# Mutating a minibinder against a bacterial acyl-CoA thioesterase

The target is a bacterial acyl-CoA thioesterase, an enzyme of the kind that cleaves acyl groups from coenzyme A. The binding site lies across several strands and a short loop, and the binder is a three-helix protein of 82 residues.

Target sequence: MNGQQIADLSSKKMWEGDKAAQSLGMKLVSSSPGQAVMTMEITENMSNGHDIAHGGFIFALADTAFAYASNSYGDAHVGQICDIVYIRPSHKGDILTAQAKEVSKTGRTGIYDVNVSTQGKTIAEFRGVSREVSKNFIGITVDNQS

Starting binder: NKLSPEEEAKDRKRFRLLLEIFEKQIKKLERLRKAGGPNAKYYSRLAKKYKKAVAIMKKGVSPETVEELEKAIDEIMEMLPV

The two are predicted to dock like this:
């Protein structure tokens, strides 16, 4: 299988069991080796007392995109360190786009940047360090992402 | 025994990036330890594991330090709740 076929199978297998992403209304727009694009609409239930999307939901979107990018090679990765900087507020009705991109992948460690934006304006910047915890989750028993 | 030029370049980038990230984590863990409280010993032990990894990376890229770093990161991961 080529790299794109592996990424497709990895994201399909992860998505089938991803109750968290599905319950938050996330959509996997695309995936490829070391990359993933996800969207999420900000709902009323995601807004804080200032009518601004709660930062935790923005983090969840970025972390999910990071998970799909880091697992796109068919080996299971978990997050070791995640860091986020919030840049601009987002509001109910905004459709957020998270673009995860590999910065470095060597050995069993990956580093990924995720830009979260709406209408071309950056909402947050996220960096995740991932660590491989098992091999070949796409070819044997189903492993839930966690 | 030897890293190819391409492998060495990838590991130099990895060492540079992880060094910055881990040093930031060490500072955070030291602040948490100094604040006191029931988890101070855990923060101290975890910070020591990160410092070991940083010391390995500061030796520079070689087949030995690449392997040592993998083991040091495994030790860090054993302490994490993931």
């Amino acid at each position: 299988m080529n790299g794109q076929q592996i990424a497709d199978l990895s994201s399909k297998k992860m998505w089938e069991g991803d109750k968290a992403a599905q319950s938050l209304g996330m959509k996997l727009v695309s995936s490829s080796p070391g990359q993933a694009v996800m969207t999420m609409e900000i709902t009323e239930n995601m807004s804080n007392g200032h009518d601004i999307a709660h930062g935790g939901f923005i983090f969840a979107l970025a972390d999910t995109a990071f998970a799909y990018a880091s697992n796109s090679y068919g080996d299971a990765h978990v997050g070791q360190i995640c860091d986020i900087v919030y840049i601009r507020p987002s509001h109910k009705g905004d459709i957020l786009t998270a673009q995860a991109k590999e910065v470095s992948k060597t050995g069993r460690t990956g580093i990924y940047d995720v830009n979260v934006s709406t209408q071309g304006k950056t909402i947050a910047e996220f960096r995740g360090v991932s660590r491989e915890v098992s091999k070949n989750f796409i070819g044997i028993t189903v492993d839930n992402q966690s | 025994n030897k890293l190819s030029p391409e492998e060495e370049a990838k590991d130099r980038k990895r060492f540079r990036l992880l060094l910055e990230i881990f040093e930031k984590q060490i500072k955070k863990l030291e602040r948490l330890r100094k604040a006191g409280g029931p988890n101070a010993k855990y923060y101290s032990r975890l910070a020591k594991k990160y410092k070991k990894a940083v010391a390995i990376m500061k030796k520079g890229v070689s087949p030995e330090t690449v392997e040592e770093l993998e083991k040091a990161i495994d030790e860090i991961m054993e302490m994490l709740p993931v």

All structures here are modeled, so every effect on binding is a prediction rather than a measurement.

At the start, the binder's first helix lies along the target's V103, T106, T109, I111, V129 and I81. Its second helix reaches Q80 and I81, and its third meets R108 and R131. Each mutant is compared with the parent sequence, meaning the best design so far.

## V82→A

The binder's last residue, V82, rests against the target's V78. The model places the alanine mutant level with the parent sequence. Alanine keeps no steady contact, which suggests that this terminal packing contributes little. The parent keeps V82.

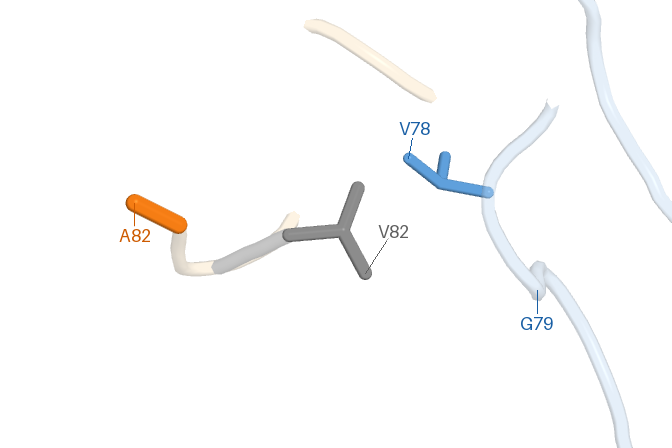
V82→A near the target's V78 and G79, with the old side chain in gray, the new one in orange and target residues in blue. Each close-up shows one of several predicted models, with close polar atoms joined by dashes; the text counts only contacts that most of the models share.

## K24→N

K24, on the first helix, forms a salt bridge with the target's D83. With asparagine, the binder is predicted to perform like the parent sequence. N24 has no lasting contact, so the bridge appears dispensable, as charge pairs exposed to water often are. K24 stays.

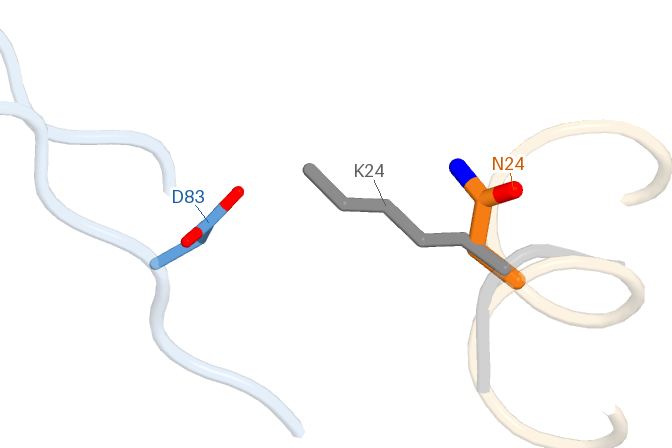
K24→N beside the target's D83.

## F22→T

F22, also on the first helix, packs against the target's I81. Threonine lowers predicted affinity relative to the parent sequence. The mutant has no reliable pose to inspect, but a short, branched side chain probably cannot cover I81 as the ring does.

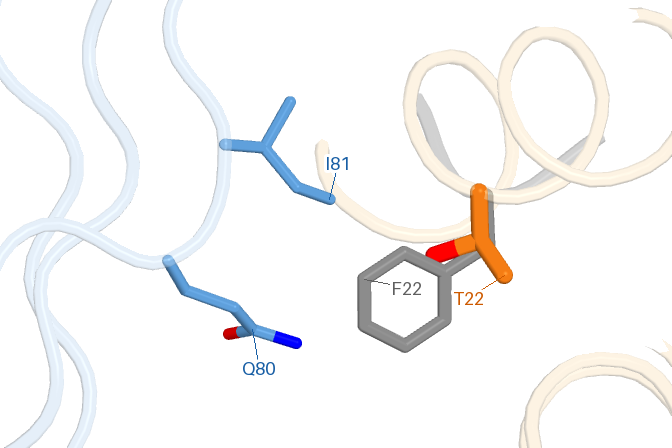
F22→T with the target's Q80 and I81.

## D74→Y

On the third helix, D74 makes salt bridges with the target's R108 and R131. The model ranks the tyrosine mutant far below the parent sequence. Its placement on the target is uncertain, but trading a small acid for a bulky, neutral ring presumably deprives both arginines of a partner.

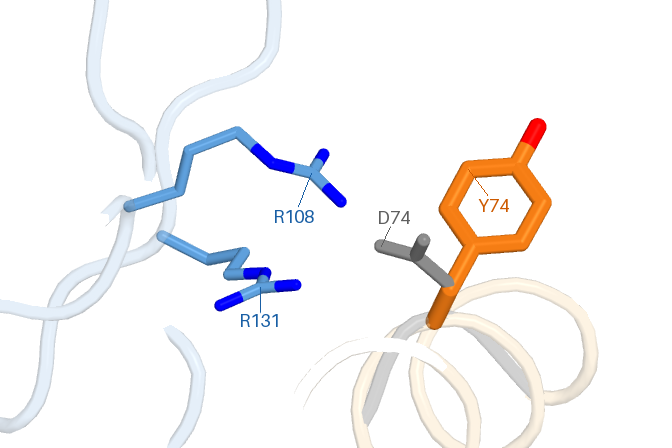
D74→Y laid onto the earlier design's pose, with the target's R108 and R131.

## F22→Y

This mutation adds a hydroxyl to the ring that sits on the target's I81. The binder is predicted to outperform the parent sequence by a wide margin. Y22 still covers I81, and now also packs against and hydrogen bonds to Q80, although the binder's L18 loses touch with I111. Tyrosine seems well suited to a spot where a greasy side chain adjoins a polar one. This mutant becomes the parent.

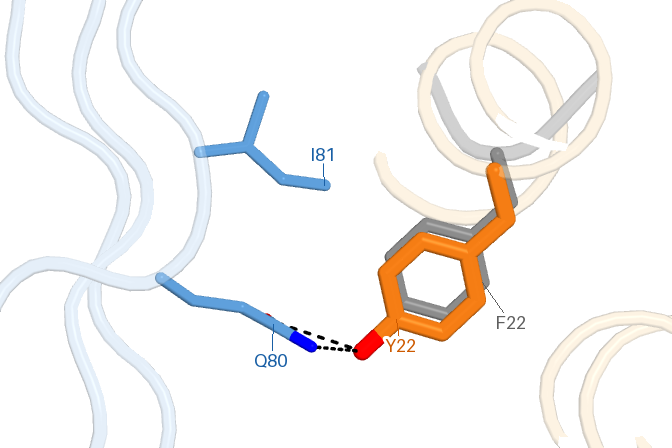
F22→Y with the target's Q80 and I81.

## L17→Y

L17, on the first helix, leans on the target's I111. Expected affinity falls below that of the parent sequence with tyrosine here. Y17 touches V103, I111 and R127, while the binder's K10 reaches T106 and L18 regains I111. These extra contacts do not explain the decline, and L17 stays.

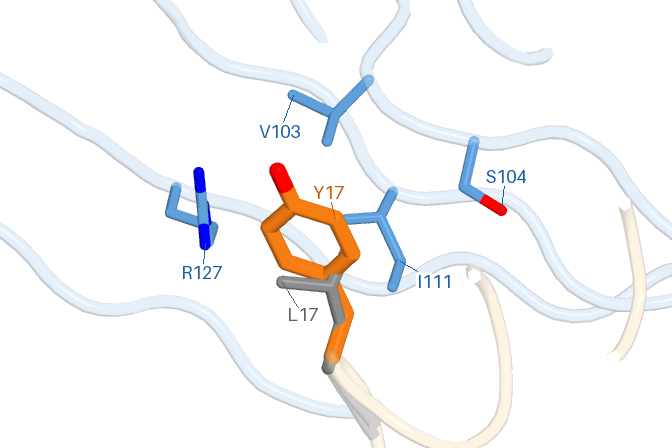
L17→Y among the target's V103, S104, I111 and R127.

## S62→T

S62 sits in a binder loop and has no steady contact with the target. The threonine mutant comes out level with the parent sequence in the model. T62 makes no stable contact either, as one might expect away from the interface, and is not carried forward.

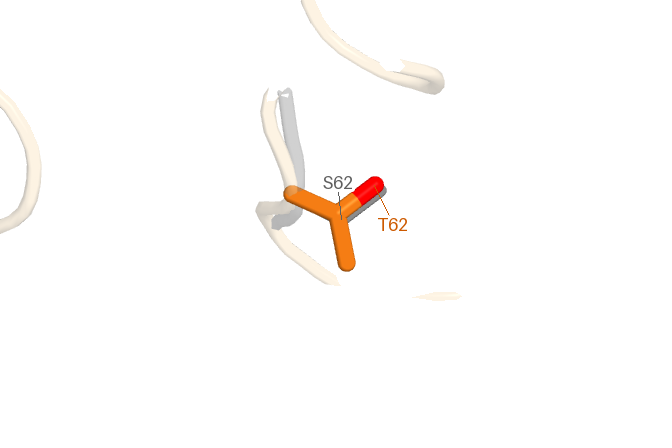
S62→T, with no target residue close enough to draw.

## M77→T

M77, on the third helix, packs against the target's Q80 and R131. With threonine, the binder is predicted to do far worse than the parent sequence. T77 retains R131 but loses Q80. Methionine's long, flexible side chain probably spans a gap that threonine cannot.

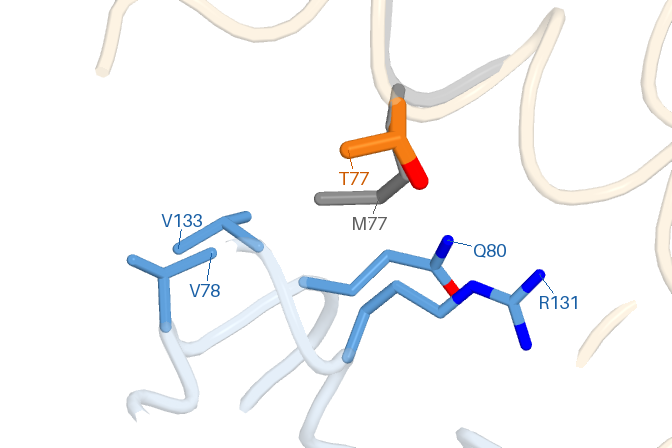
M77→T with the target's V78, Q80, R131 and V133.

## M77→D

Here an acid replaces the methionine lying against the target's Q80 and R131. Predicted affinity drops sharply from the parent sequence. D77 hydrogen bonds to Q80 and both touches and forms a salt bridge with R131, but the binder's E70 loses its bridge to R108 and its backbone hydrogen bond to R131. Both short replacements give up packing on Q80, and new polar contacts apparently cannot compensate. M77 stays.

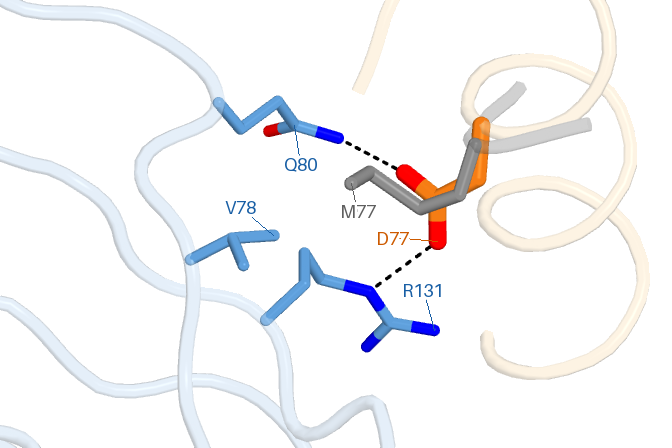
M77→D with the target's V78, Q80 and R131.

## I21→F

I21, on the first helix, sits against the target's hydrophobic I81, I111 and V129. The model puts the phenylalanine mutant below the parent sequence. F21 keeps I81 and V129 but trades I111 for R127, and the binder's E70 loses its bridge to R108. The ring may be too large to settle where isoleucine does.

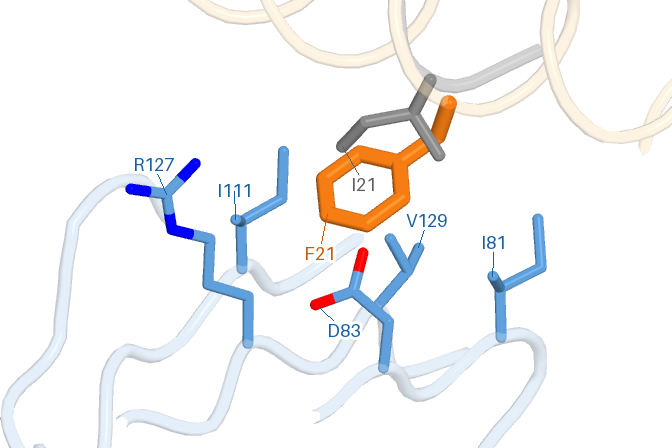
I21→F among the target's I81, D83, I111, R127 and V129.

## D11→E

D11, early in the first helix, only grazes the target's T106. With glutamate, the binder is expected to outperform the parent sequence. E11 packs against T106 and the binder's R14 gains a hydrogen bond to T109, though E70's bridge to R108 is lost in this model. The extra methylene likely supplies the reach that aspartate lacks. E11 joins Y22 in the parent.

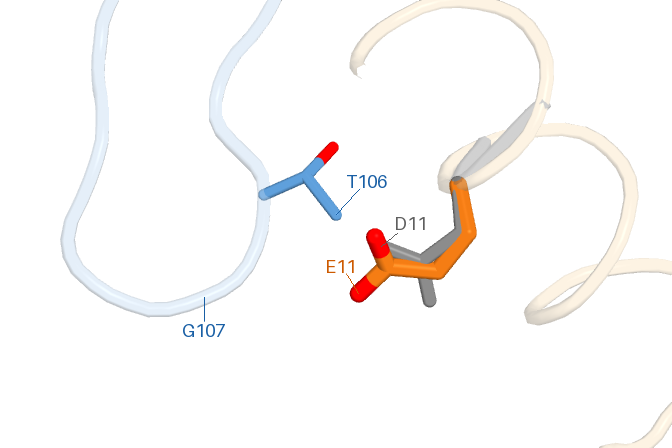
D11→E beside the target's T106 and G107.

## Y22→I

Y22 packs against the target's Q80 and I81 and hydrogen bonds to Q80. Isoleucine leaves predicted affinity far below that of the parent sequence. I22 holds no steady contact, and the binder's Y50 also comes away from I81. Hydrophobicity alone seems insufficient: like threonine, isoleucine branches near the backbone and lacks the ring's reach.

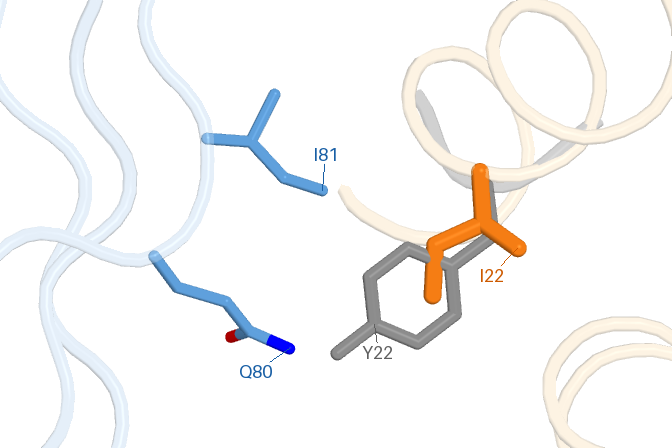
Y22→I with the target's Q80 and I81.

## R14→M

R14, on the first helix, touches the target's T106 and T109 and hydrogen bonds to T109 and the backbone of T106. It also lies near the like-charged R131. The model ranks the methionine mutant above the parent sequence.

M14 gives up those hydrogen bonds and packs against the target's S104, K105, T109 and I111, while the binder's E11 gains a hydrogen bond to T106. A slim, neutral side chain probably fits this surface better and avoids repelling R131. M14 is carried forward with E11 and Y22.

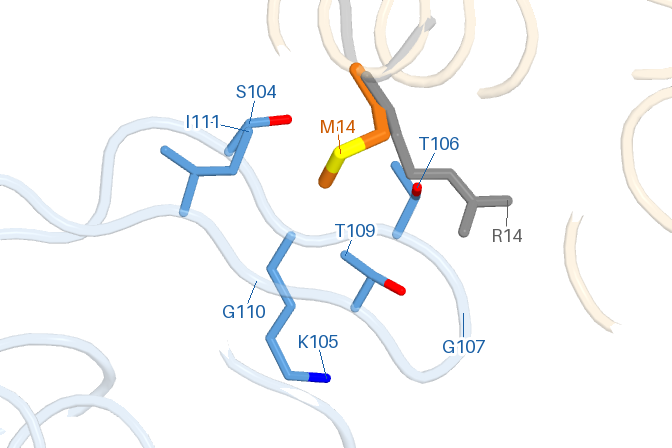
R14→M with the target's S104, K105, T106, T109 and I111.

## L18→F

One helical turn along, L18 rests on the target's T109 and V129. With phenylalanine, the binder is predicted to fall well short of the parent sequence. F18 touches the same residues, while the binder's M14 picks up T106 and E11 loses its hydrogen bond there. These small shifts hardly explain so large a drop, though the ring may crowd the interface.

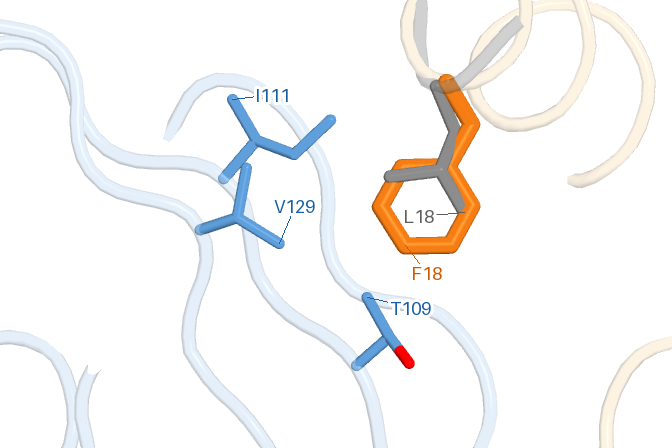
L18→F with the target's T109, I111 and V129.

## E70→I

In the current parent, E70 on the third helix forms salt bridges with the target's R108 and R131, plus a backbone hydrogen bond to R131. Isoleucine reduces the expected affinity. The backbone bond survives but both bridges go, which points to the negative charge as the useful feature.

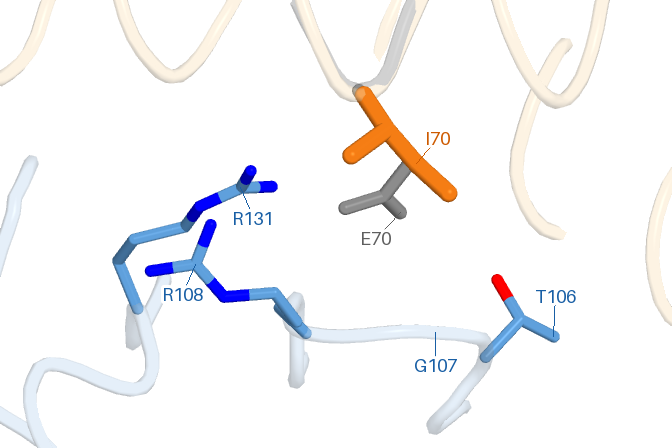
E70→I near the target's R108 and R131.

## Y50→R

Y50, on the second helix, now just packs against the target's I81. The model places the arginine mutant below the parent sequence. R50 keeps that contact and adds a hydrogen bond to Q80, while the binder's L18 loses T109. The contacts give no clear cause, but a flexible, charged side chain may cover I81 less well than a ring.

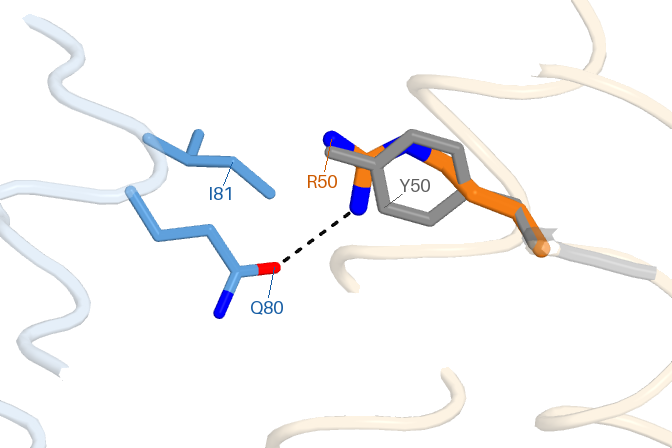
Y50→R with the target's Q80 and I81.

## E70→D

This mutation shortens the acid that pairs with the target's R108 and R131. The binder is predicted to perform much like the parent sequence. D70 preserves both salt bridges and the backbone hydrogen bond, although the binder's L18 loses T109. Taken with the isoleucine mutant, this suggests that charge matters more than length here. The parent keeps E70.

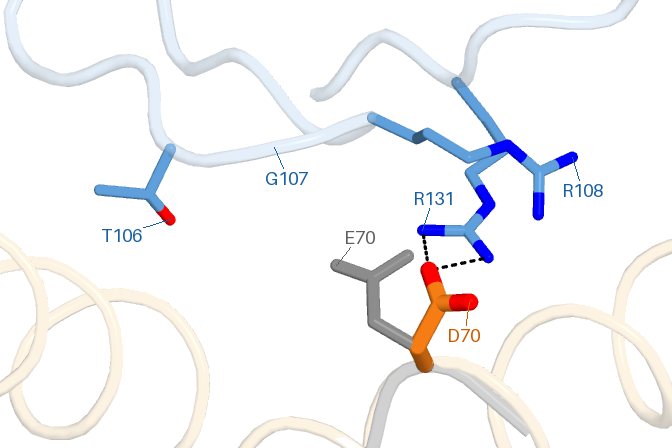
E70→D near the target's R108 and R131.

## M14→Y

M14 lies against the target's S104, K105, T109 and I111. With tyrosine, predicted affinity is far lower than in the parent sequence. Y14 touches T106 and T109 and hydrogen bonds to T109, but gives up the other three residues. The binder's I21 gains I111, while E11 loses its hydrogen bond to T106 and L18 loses T109. The rigid ring probably cannot follow the surface as methionine does.

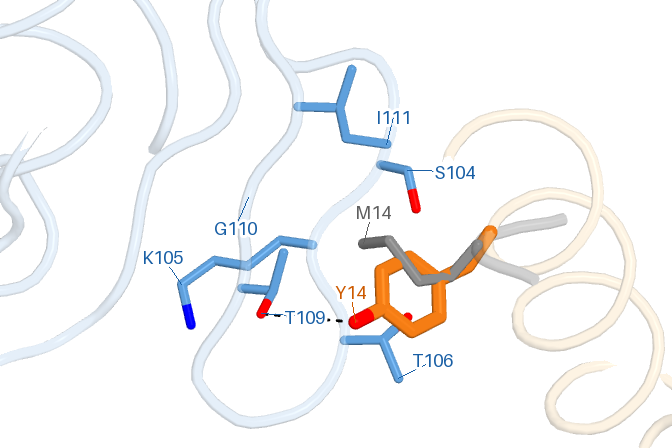
M14→Y with the target's S104, K105, T106, T109 and I111.

## Y22→E

Glutamate replaces the tyrosine that covers the target's Q80 and I81 and hydrogen bonds to Q80. The model ranks this mutant below the parent sequence. E22 only brushes the two residues, so a polar tip seems to need the ring's packing behind it. Y22 stays.

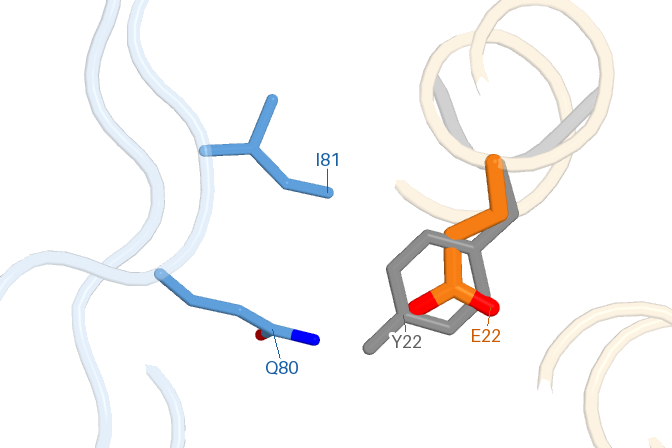
Y22→E with the target's Q80 and I81.

## The final design

The best design is D11→E + R14→M + F22→Y. It has a confidently modeled interface and is predicted to bind far better than the starting binder.

Final binder: NKLSPEEEAKERKMFRLLLEIYEKQIKKLERLRKAGGPNAKYYSRLAKKYKKAVAIMKKGVSPETVEELEKAIDEIMEMLPV

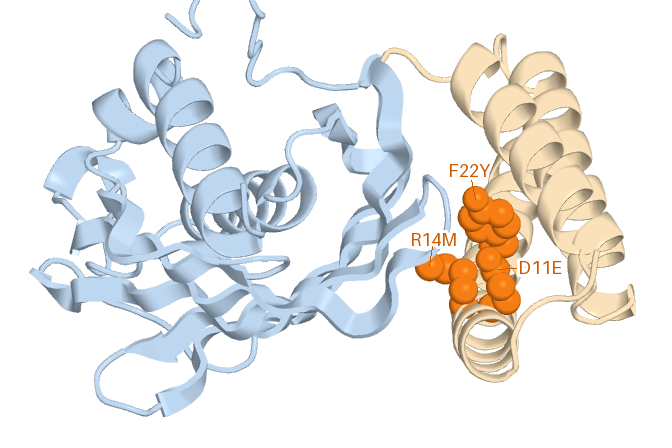
The final complex, with the target in pale blue, the binder in pale orange and side chains that differ from the start as orange spheres.

## What this target wants

The predictions favor aliphatic side chains along the first helix: M14, L17, L18 and I21, covering the target's T109, I111, V129 and I81. Aromatic replacements fare worse at all four positions. Glutamate at binder position 11 is preferred to aspartate for reaching the target's T106.

Rings are favored around the target's Q80 and I81. Tyrosine is the strongest choice tried at binder position 22, where it combines packing with a hydrogen bond, and it also beats arginine at 50.

On the third helix, the models favor acids facing the target's R108 and R131: glutamate or aspartate at binder position 70, and aspartate at 74. Position 77 prefers methionine, long enough to pack against both Q80 and R131. Binder positions 24, 62 and 82 tolerate the mutations tried.

The predictions argue against removing those acids, shortening 77, dropping the ring at 22 or placing arginine at 14. An added hydrogen bond or salt bridge is no guarantee of better predicted binding, especially when existing packing is lost to make it.